Scientist: The binder covers a patch of loops and neighbouring helices on a glutaredoxin from Nitratireductor indicus.

The target sequence is MTNSKNGSVILYTTPTCPDCRAVKQWFATEGVAFEERDLSDPQIAEEAKARTGVRVAPIVIIEGQVFYGTFADQKPRLAEALKLTGTAQG

The starting design, a 91-residue minibinder, is SLSRRMRRRIRKIVIALFKVRKLGFSFHERGSAYEITKGMSRRERREFVNILLDLVEEEPEARKFILNMMRNEADVIGEDIVREVMRERNQ

Predicted starting complex, target first:
């Protein structure tokens, strides 16, 4: 609803993934709309392999750019890519 | 005590974790049983172990994955709980 200035955001997840939950929670806090894709689905898993080559969730794609690693690793890069208002680097 | 809906959800989660592993994916922390069981009482953790052992019987392809999960994460589930339930199921 409120994320029209950002292109598509895709998040690949696995069940019970703590970093995946952290990314989702942070996206919700920042008002980032995203589409979650469950890696337990063979079609989604094949798609993620073909698009990213990454095998460890969470995997985020923003307008074709791939982000991976723990939430702590990804957060500054995701914030920059999403042009979030609190983007001053701390 | 775990509700029927929660028991069904747990079964689905465990099978989905097996599928993710079979498809070659993971996440950064190994701790799926921990993530499922944190916040559970002792009674609920016993119920969880019984659900896992039921799945071992019902889902041959996931058997090794489930047994490894119980072994590798026994300390976070409750080593005494895992041991007790497995002993009871062998009686």
């Amino acid at each position: 609803m409120t994320n029209s200035k950002n292109g598509s955001v895709i998040l690949y997840t696995t069940p019970t993934c703590p970093d995946c939950r952290a990314v989702k929670q942070w996206f919700a806090t920042e008002g980032v709309a995203f589409e979650e894709r469950d890696l337990s689905d063979p079609q989604i898993a094949e798609e993620a392999k073909a698009r990213t080559g990454v095998r460890v969730a969470p995997i985020v794609i923003i307008e074709g750019q791939v982000f991976y690693g723990t939430f702590a690793d990804q957060k500054p890069r995701l914030a920059e890519a999403l042009k979030l208002t609190g983007t001053a680097q701390g | 005590s775990l509700s029927r809906r929660m028991r069904r959800r747990i079964r689905k989660i465990v099978i989905a974790l097996f599928k993710v592993r079979k498809l070659g994916f993971s996440f950064h922390e190994r701790g799926s049983a921990y993530e499922i069981t944190k916040g559970m009482s002792r009674r609920e953790r016993r119920e969880f172990v019984n659900i896992l052992l039921d799945l071992v019987e019902e889902e041959p392809e996931a058997r090794k994955f489930i047994l490894n999960m119980m072994r590798n994460e026994a300390d976070v589930i409750g080593e005494d709980i895992v041991r007790e339930v497995m002993r009871e199921r062998n009686q």

How do they meet?

Colleague: The binder's first helix lies against target T14, P15, L39 and S40. The following loop runs along target R55 to A57, and the second helix meets target T16, P18 and R21. Every structure and binding outcome here is predicted from a modelled interface, not measured. Each trial edits the best design so far, the parent.

Scientist: The first trial is H28S. Binder H28, in the loop, rests against target V56, G69 and T70 and hydrogen-bonds to the backbone of the last two. What happens to complex formation?

Colleague: It is predicted to be disfavoured. Serine only grazes target D19, V56, A57 and T70. Binder I13 gains contact with target T16 while binder I36 loses it, so the cost may lie partly beyond the edited position.

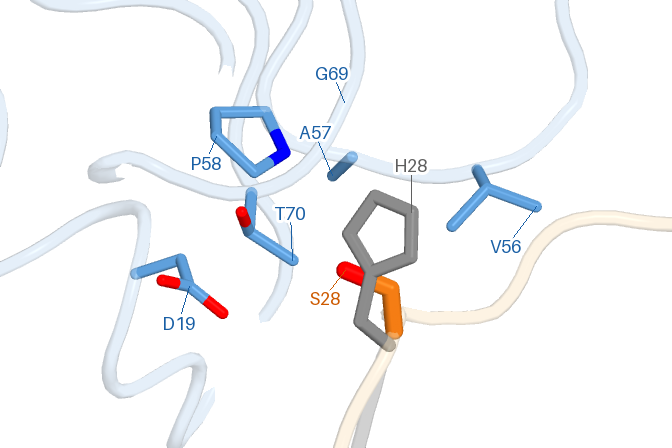
H28S near target V56, G69 and T70, with the old side chain gray, the new one orange and target residues blue. In every panel, a dashed line is a polar contact in that particular model; only those that persist from model to model count as bonds in the text.

Scientist: Does H28N, replacing that same histidine, hold on as well as the parent?

Colleague: Yes, and even better, by prediction, so it becomes the parent. Asparagine merely brushes target P18, so histidine's hydrogen bonds appear dispensable. Binder I13 again reaches target T16, now without displacing I36, which may help.

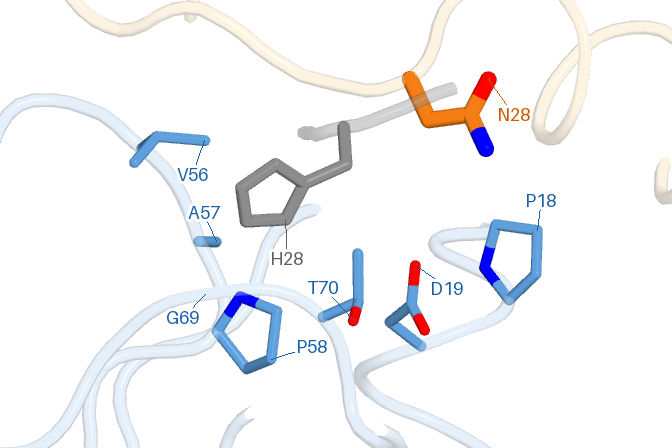
H28N with target P18, V56, G69 and T70.

Scientist: Next come I15R, S26R and Y34H together. Binder S26 hydrogen-bonds to the backbone of target R55, while I15 and Y34 have no steady target contact. Is binding increased, decreased or unchanged?

Colleague: Greatly decreased, in the prediction. Binder R26 pairs its backbone with target R55 and A57, binder F27 settles on target T14, and the other new residues stay clear. These contacts don't explain the drop, and no single edit can be blamed.

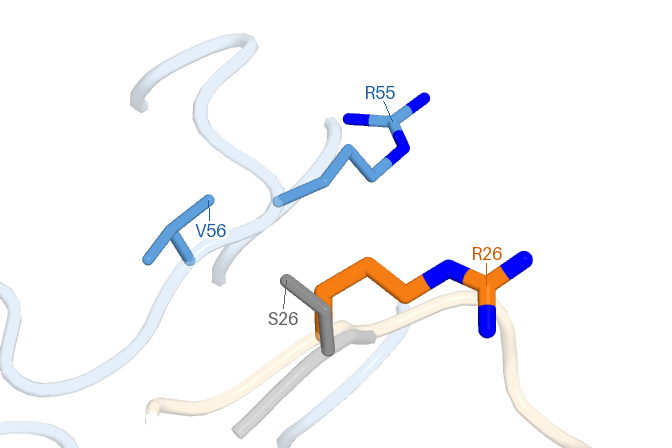
S26R beside target R55 and V56.

Scientist: What is your verdict on A16T, F25N and G31Y? Binder F25 sits against target L39, A45, K49 and R55. A16 grazes target P15 and S40, and G31 grazes target T16 and P18.

Colleague: Very unfavourable for predicted binding, with no reliable placement of the binder. Losing the aromatic ring could be responsible, as could crowding where two small residues grow.

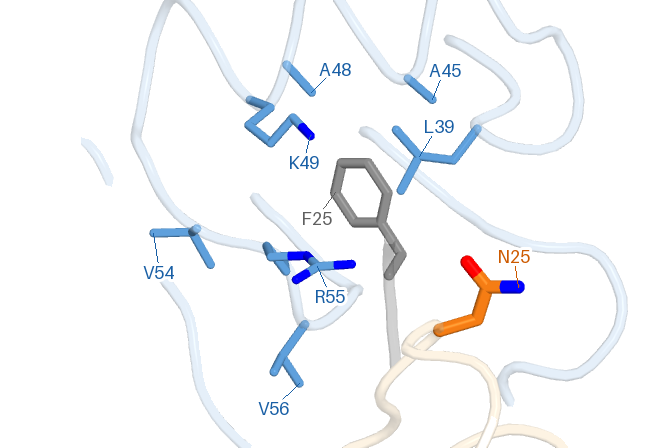
F25N among target L39, A45, K49 and R55.

Scientist: Binder V20, in the first helix, nestles against target T14 and S40. How does V20R affect complex formation?

Colleague: It is predicted to be strongly disfavoured, and no dependable docked arrangement emerges. A long, charged side chain probably cannot fit where the compact valine sits.

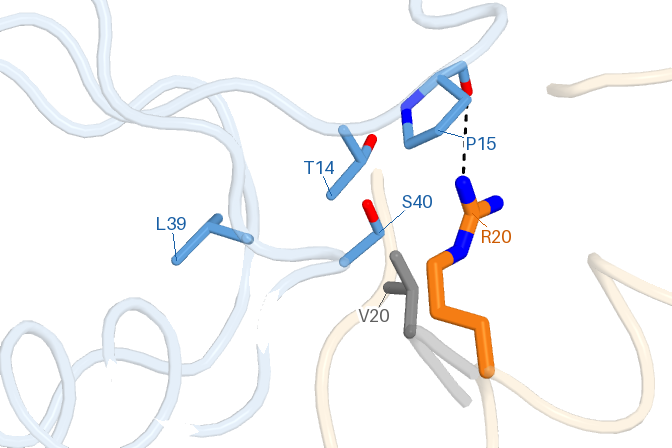
V20R with target T14, P15, L39 and S40.

Scientist: Binder F27 only skims target T14. Does the F27Y variant keep its grip?

Colleague: No, it is predicted to hold on less well. Tyrosine hydrogen-bonds to target T16 and lies against T16, C17 and P18, and binder S26 pairs with target A57. However, binder I13 loses target T16. The new polar contacts may not repay that loss and the cost of taking a hydroxyl out of water.

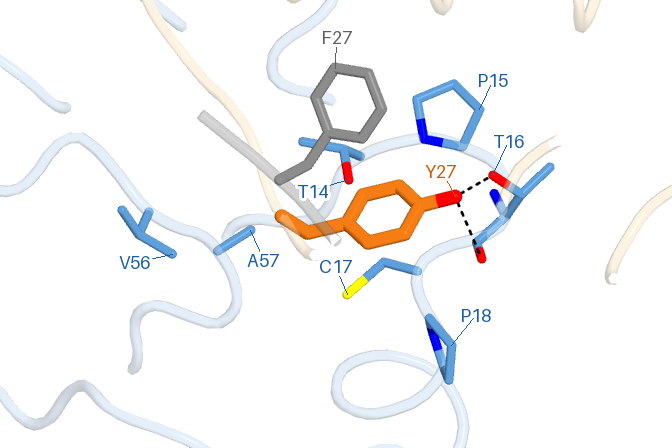
F27Y with target T14, T16, C17 and P18.

Scientist: Now K19L, L23Y and S26R. Binder K19 grazes target S40, and S26 bonds to the backbone of target R55. L23 covers target S40, P42 and A45, with a backbone hydrogen bond to target K49. How would you classify binding?

Colleague: Predicted to increase, and all three edits are carried forward. Leucine leans on target S40, tyrosine keeps L23's contacts, and arginine's backbone pairs with target R55 and A57. Binder V20 also reaches target L39, and F27 settles on target T14. Snugger packing is a plausible cause, though no edit is isolated. S26R has now appeared in both a losing and a winning combination.

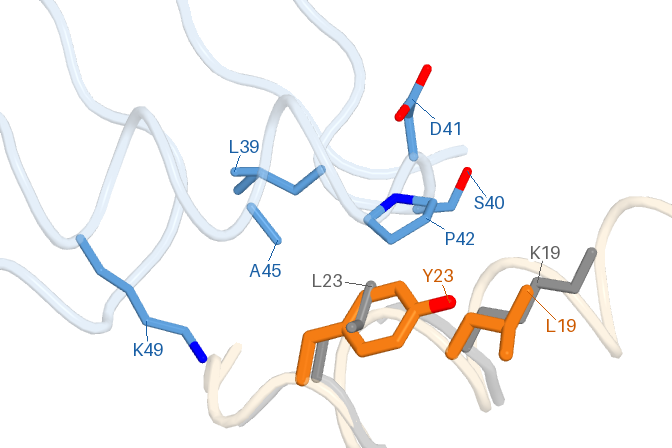
L23Y and K19L with target S40, P42, A45 and K49.

Scientist: What about I13P, A16V and F27P? Binder I13 rests on target T16, A16 on target P15, and F27 on target T14.

Colleague: Highly unfavourable; predicted binding falls and the binder's position becomes uncertain. Proline lacks a backbone NH and restricts the chain, so it may distort the helix or loop. Valine could also crowd target P15.

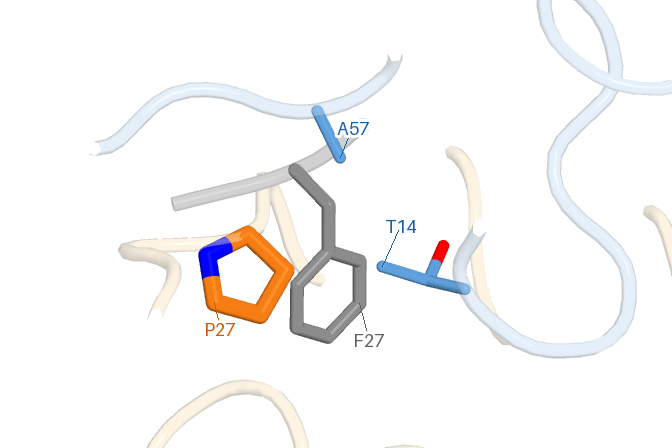
F27P laid onto the parent's pose, near target T14 and A57.

Scientist: Binder F25 now fills a pocket lined by target L39, A45, A48, K49 and R55. What does F25L do to complex formation?

Colleague: It is predicted to be heavily disfavoured, with no convincing pose. Leucine is hydrophobic too, so the pocket seems to require phenylalanine's particular size and flat shape.

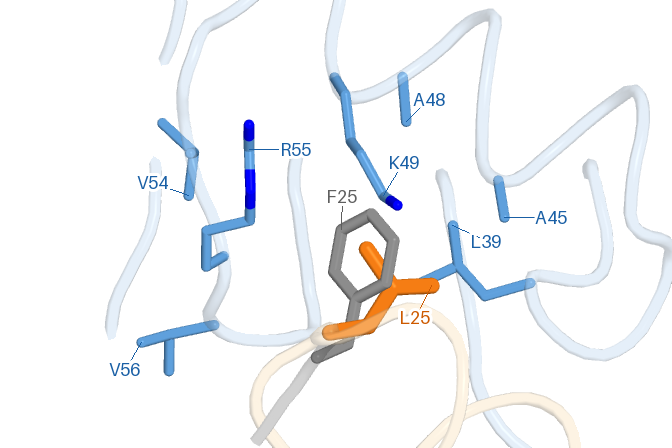
F25L laid onto the parent's pose, among target L39, A45, A48, K49 and R55.

Scientist: Binder I36, in the second helix, presses on target T16. Does I36Q hold on as well?

Colleague: No, far less well, by prediction. Glutamine hardly reaches the threonine, binder R26 loses its bond to target A57, and F27 leaves target T14. A flexible polar side chain is probably a poor partner for threonine's methyl group.

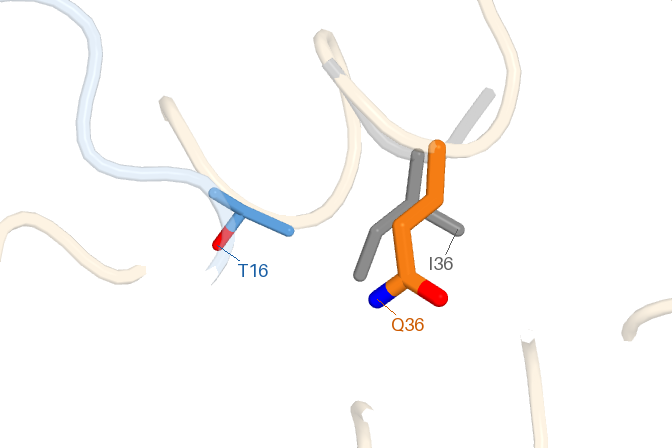
I36Q beside target T16.

Scientist: F25W puts a larger ring into that pocket between target L39 and R55. Does binding rise, fall or stay level?

Colleague: It is predicted to fall sharply, and the binder has no trustworthy placement. Tryptophan is probably too bulky, so being aromatic seems insufficient too.

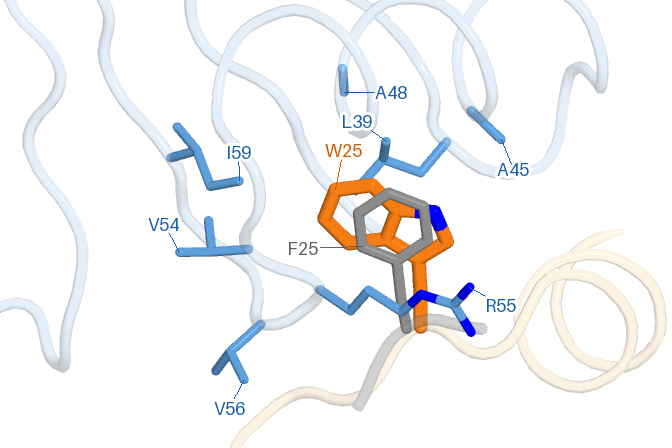
F25W among target L39, A45, A48, R55 and I59.

Scientist: Binder S32 hydrogen-bonds to target T16. Your verdict on S32A?

Colleague: Neutral; predicted binding is about flat, and the parent stays. Alanine just brushes target T16, so that bond seems inessential. Binder I13 loses target T16, R26 loses target A57, and F27 loses target T14. The last two also went with I36Q, so they alone are unlikely to explain its drop.

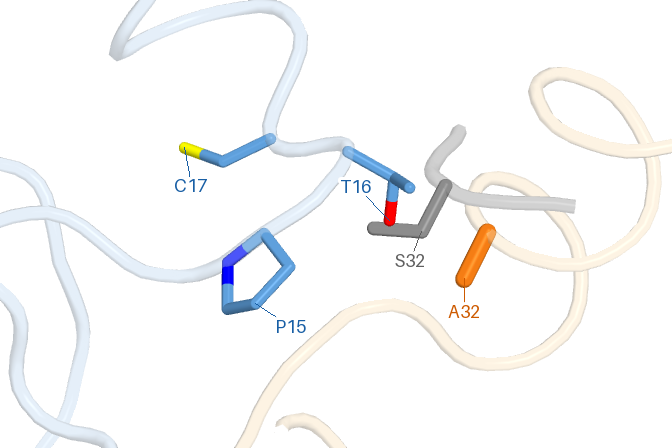
S32A with target P15, T16 and C17.

Scientist: Binder E73, in the fourth helix, has no steady contact with the target. What do you expect of E73Q for complex formation?

Colleague: It is predicted to be favoured, making this the new parent. Glutamine is also away from the target, though binder S32 gains a hydrogen bond to the backbone of target T16. Removing a negative charge might act indirectly, but the contacts don't establish how.

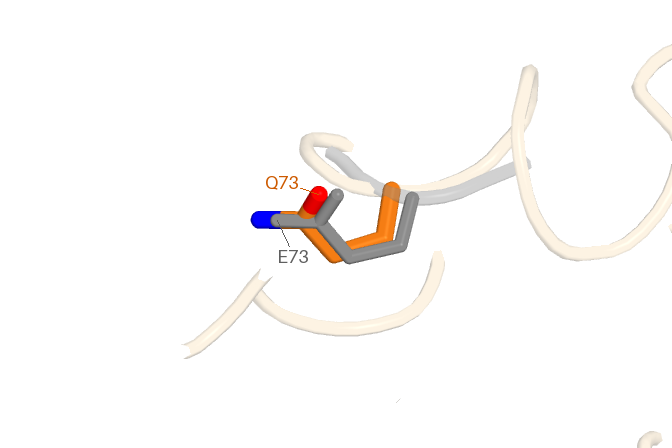
E73Q, with no target residue close enough to be drawn.

Scientist: Consider A16W, F27L and I36L. Binder A16 lightly touches target P15 and S40, F27 lies on target T14, and I36 on target T16. Does this variant stay on as well?

Colleague: No, its predicted hold is much weaker, with no reliable pose. Tryptophan may not fit in alanine's space, but either leucine could contribute.

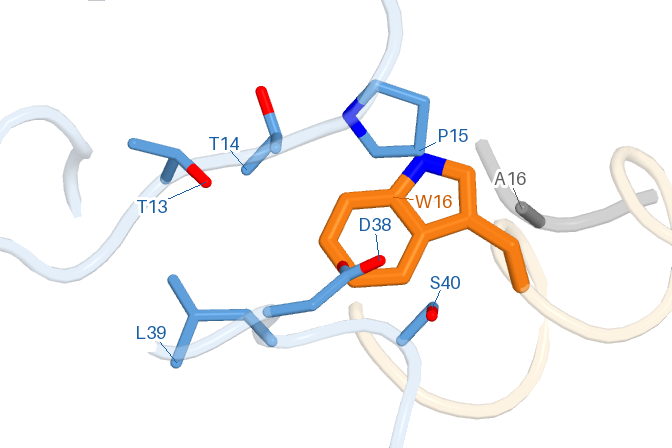
A16W with target T14, P15, L39 and S40.

Scientist: Now F25N alone, replacing the ring that touches target L39, A45, A48, K49 and R55. How do you class its effect on binding?

Colleague: As a large predicted decrease. Asparagine keeps only target R55, while binder Y23 loses its bond to target K49 and R26 its bond to target A57. The ring probably both fills the pocket and positions the neighbouring backbone.

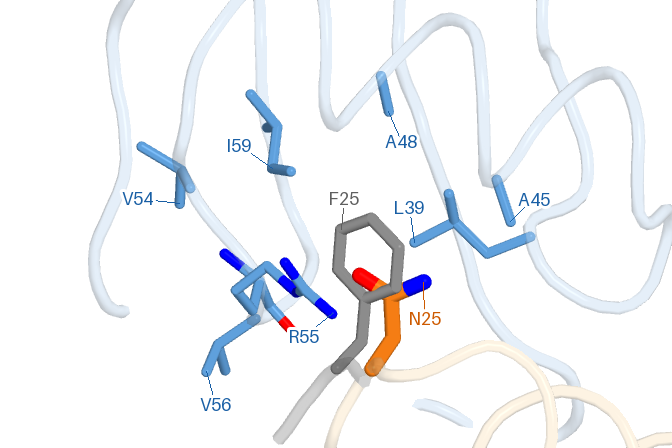
F25N among target L39, A45, A48 and R55.

Scientist: And your verdict on V20T, F25M and F27I? Binder V20 contacts target T14, L39 and S40, F25 occupies its pocket, and F27 rests on target T14.

Colleague: Strongly unfavourable for predicted binding, without a credible pose. Replacing F25 may be enough, given its other variants, but these edits cannot be separated.

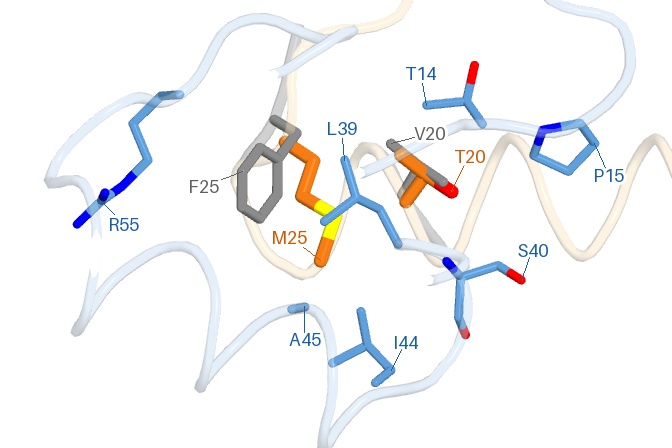
F25M and V20T laid onto the parent's pose, with target T14, L39, S40, A45 and R55.

Scientist: Which design is best overall?

Colleague: The one carrying K19L, L23Y, S26R, H28N and E73Q. It is predicted to bind far better than the start, with a confidently modelled interface.

Its sequence is SLSRRMRRRIRKIVIALFLVRKYGFRFNERGSAYEITKGMSRRERREFVNILLDLVEEEPEARKFILNMMRNQADVIGEDIVREVMRERNQ

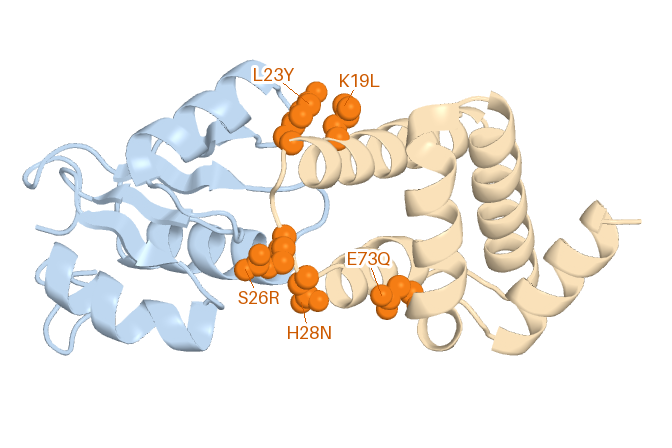
The whole final complex, with the target pale blue, the binder pale orange and side chains that differ from the start as orange spheres.

Scientist: So what does this target want from a binder?

Colleague: The predictions favour phenylalanine at binder position 25, in the pocket of target L39, A45, A48, K49 and R55. They favour compact valine at 20 against target T14, L39 and S40, isoleucine at 36 against target T16, and phenylalanine over tyrosine at 27. Around these, binder I13 and L17 cover target T16 and P15, Y23 covers target P42 and A45, R26 pairs its backbone with target R55 and A57, and E35 forms a salt bridge with target R21, although none of these is tested alone. Asparagine is preferred at 28 and glutamine at 73, while 32 accepts serine or alanine.

The predictions argue against smaller, larger or polar replacements at 25, arginine at 20 and glutamine at 36. Prolines at 13 and 27 and larger residues at 16 are suspect, though they appear only in combinations. Extra hydrogen bonds alone do not ensure better predicted binding, and close nonpolar fit seems to matter more.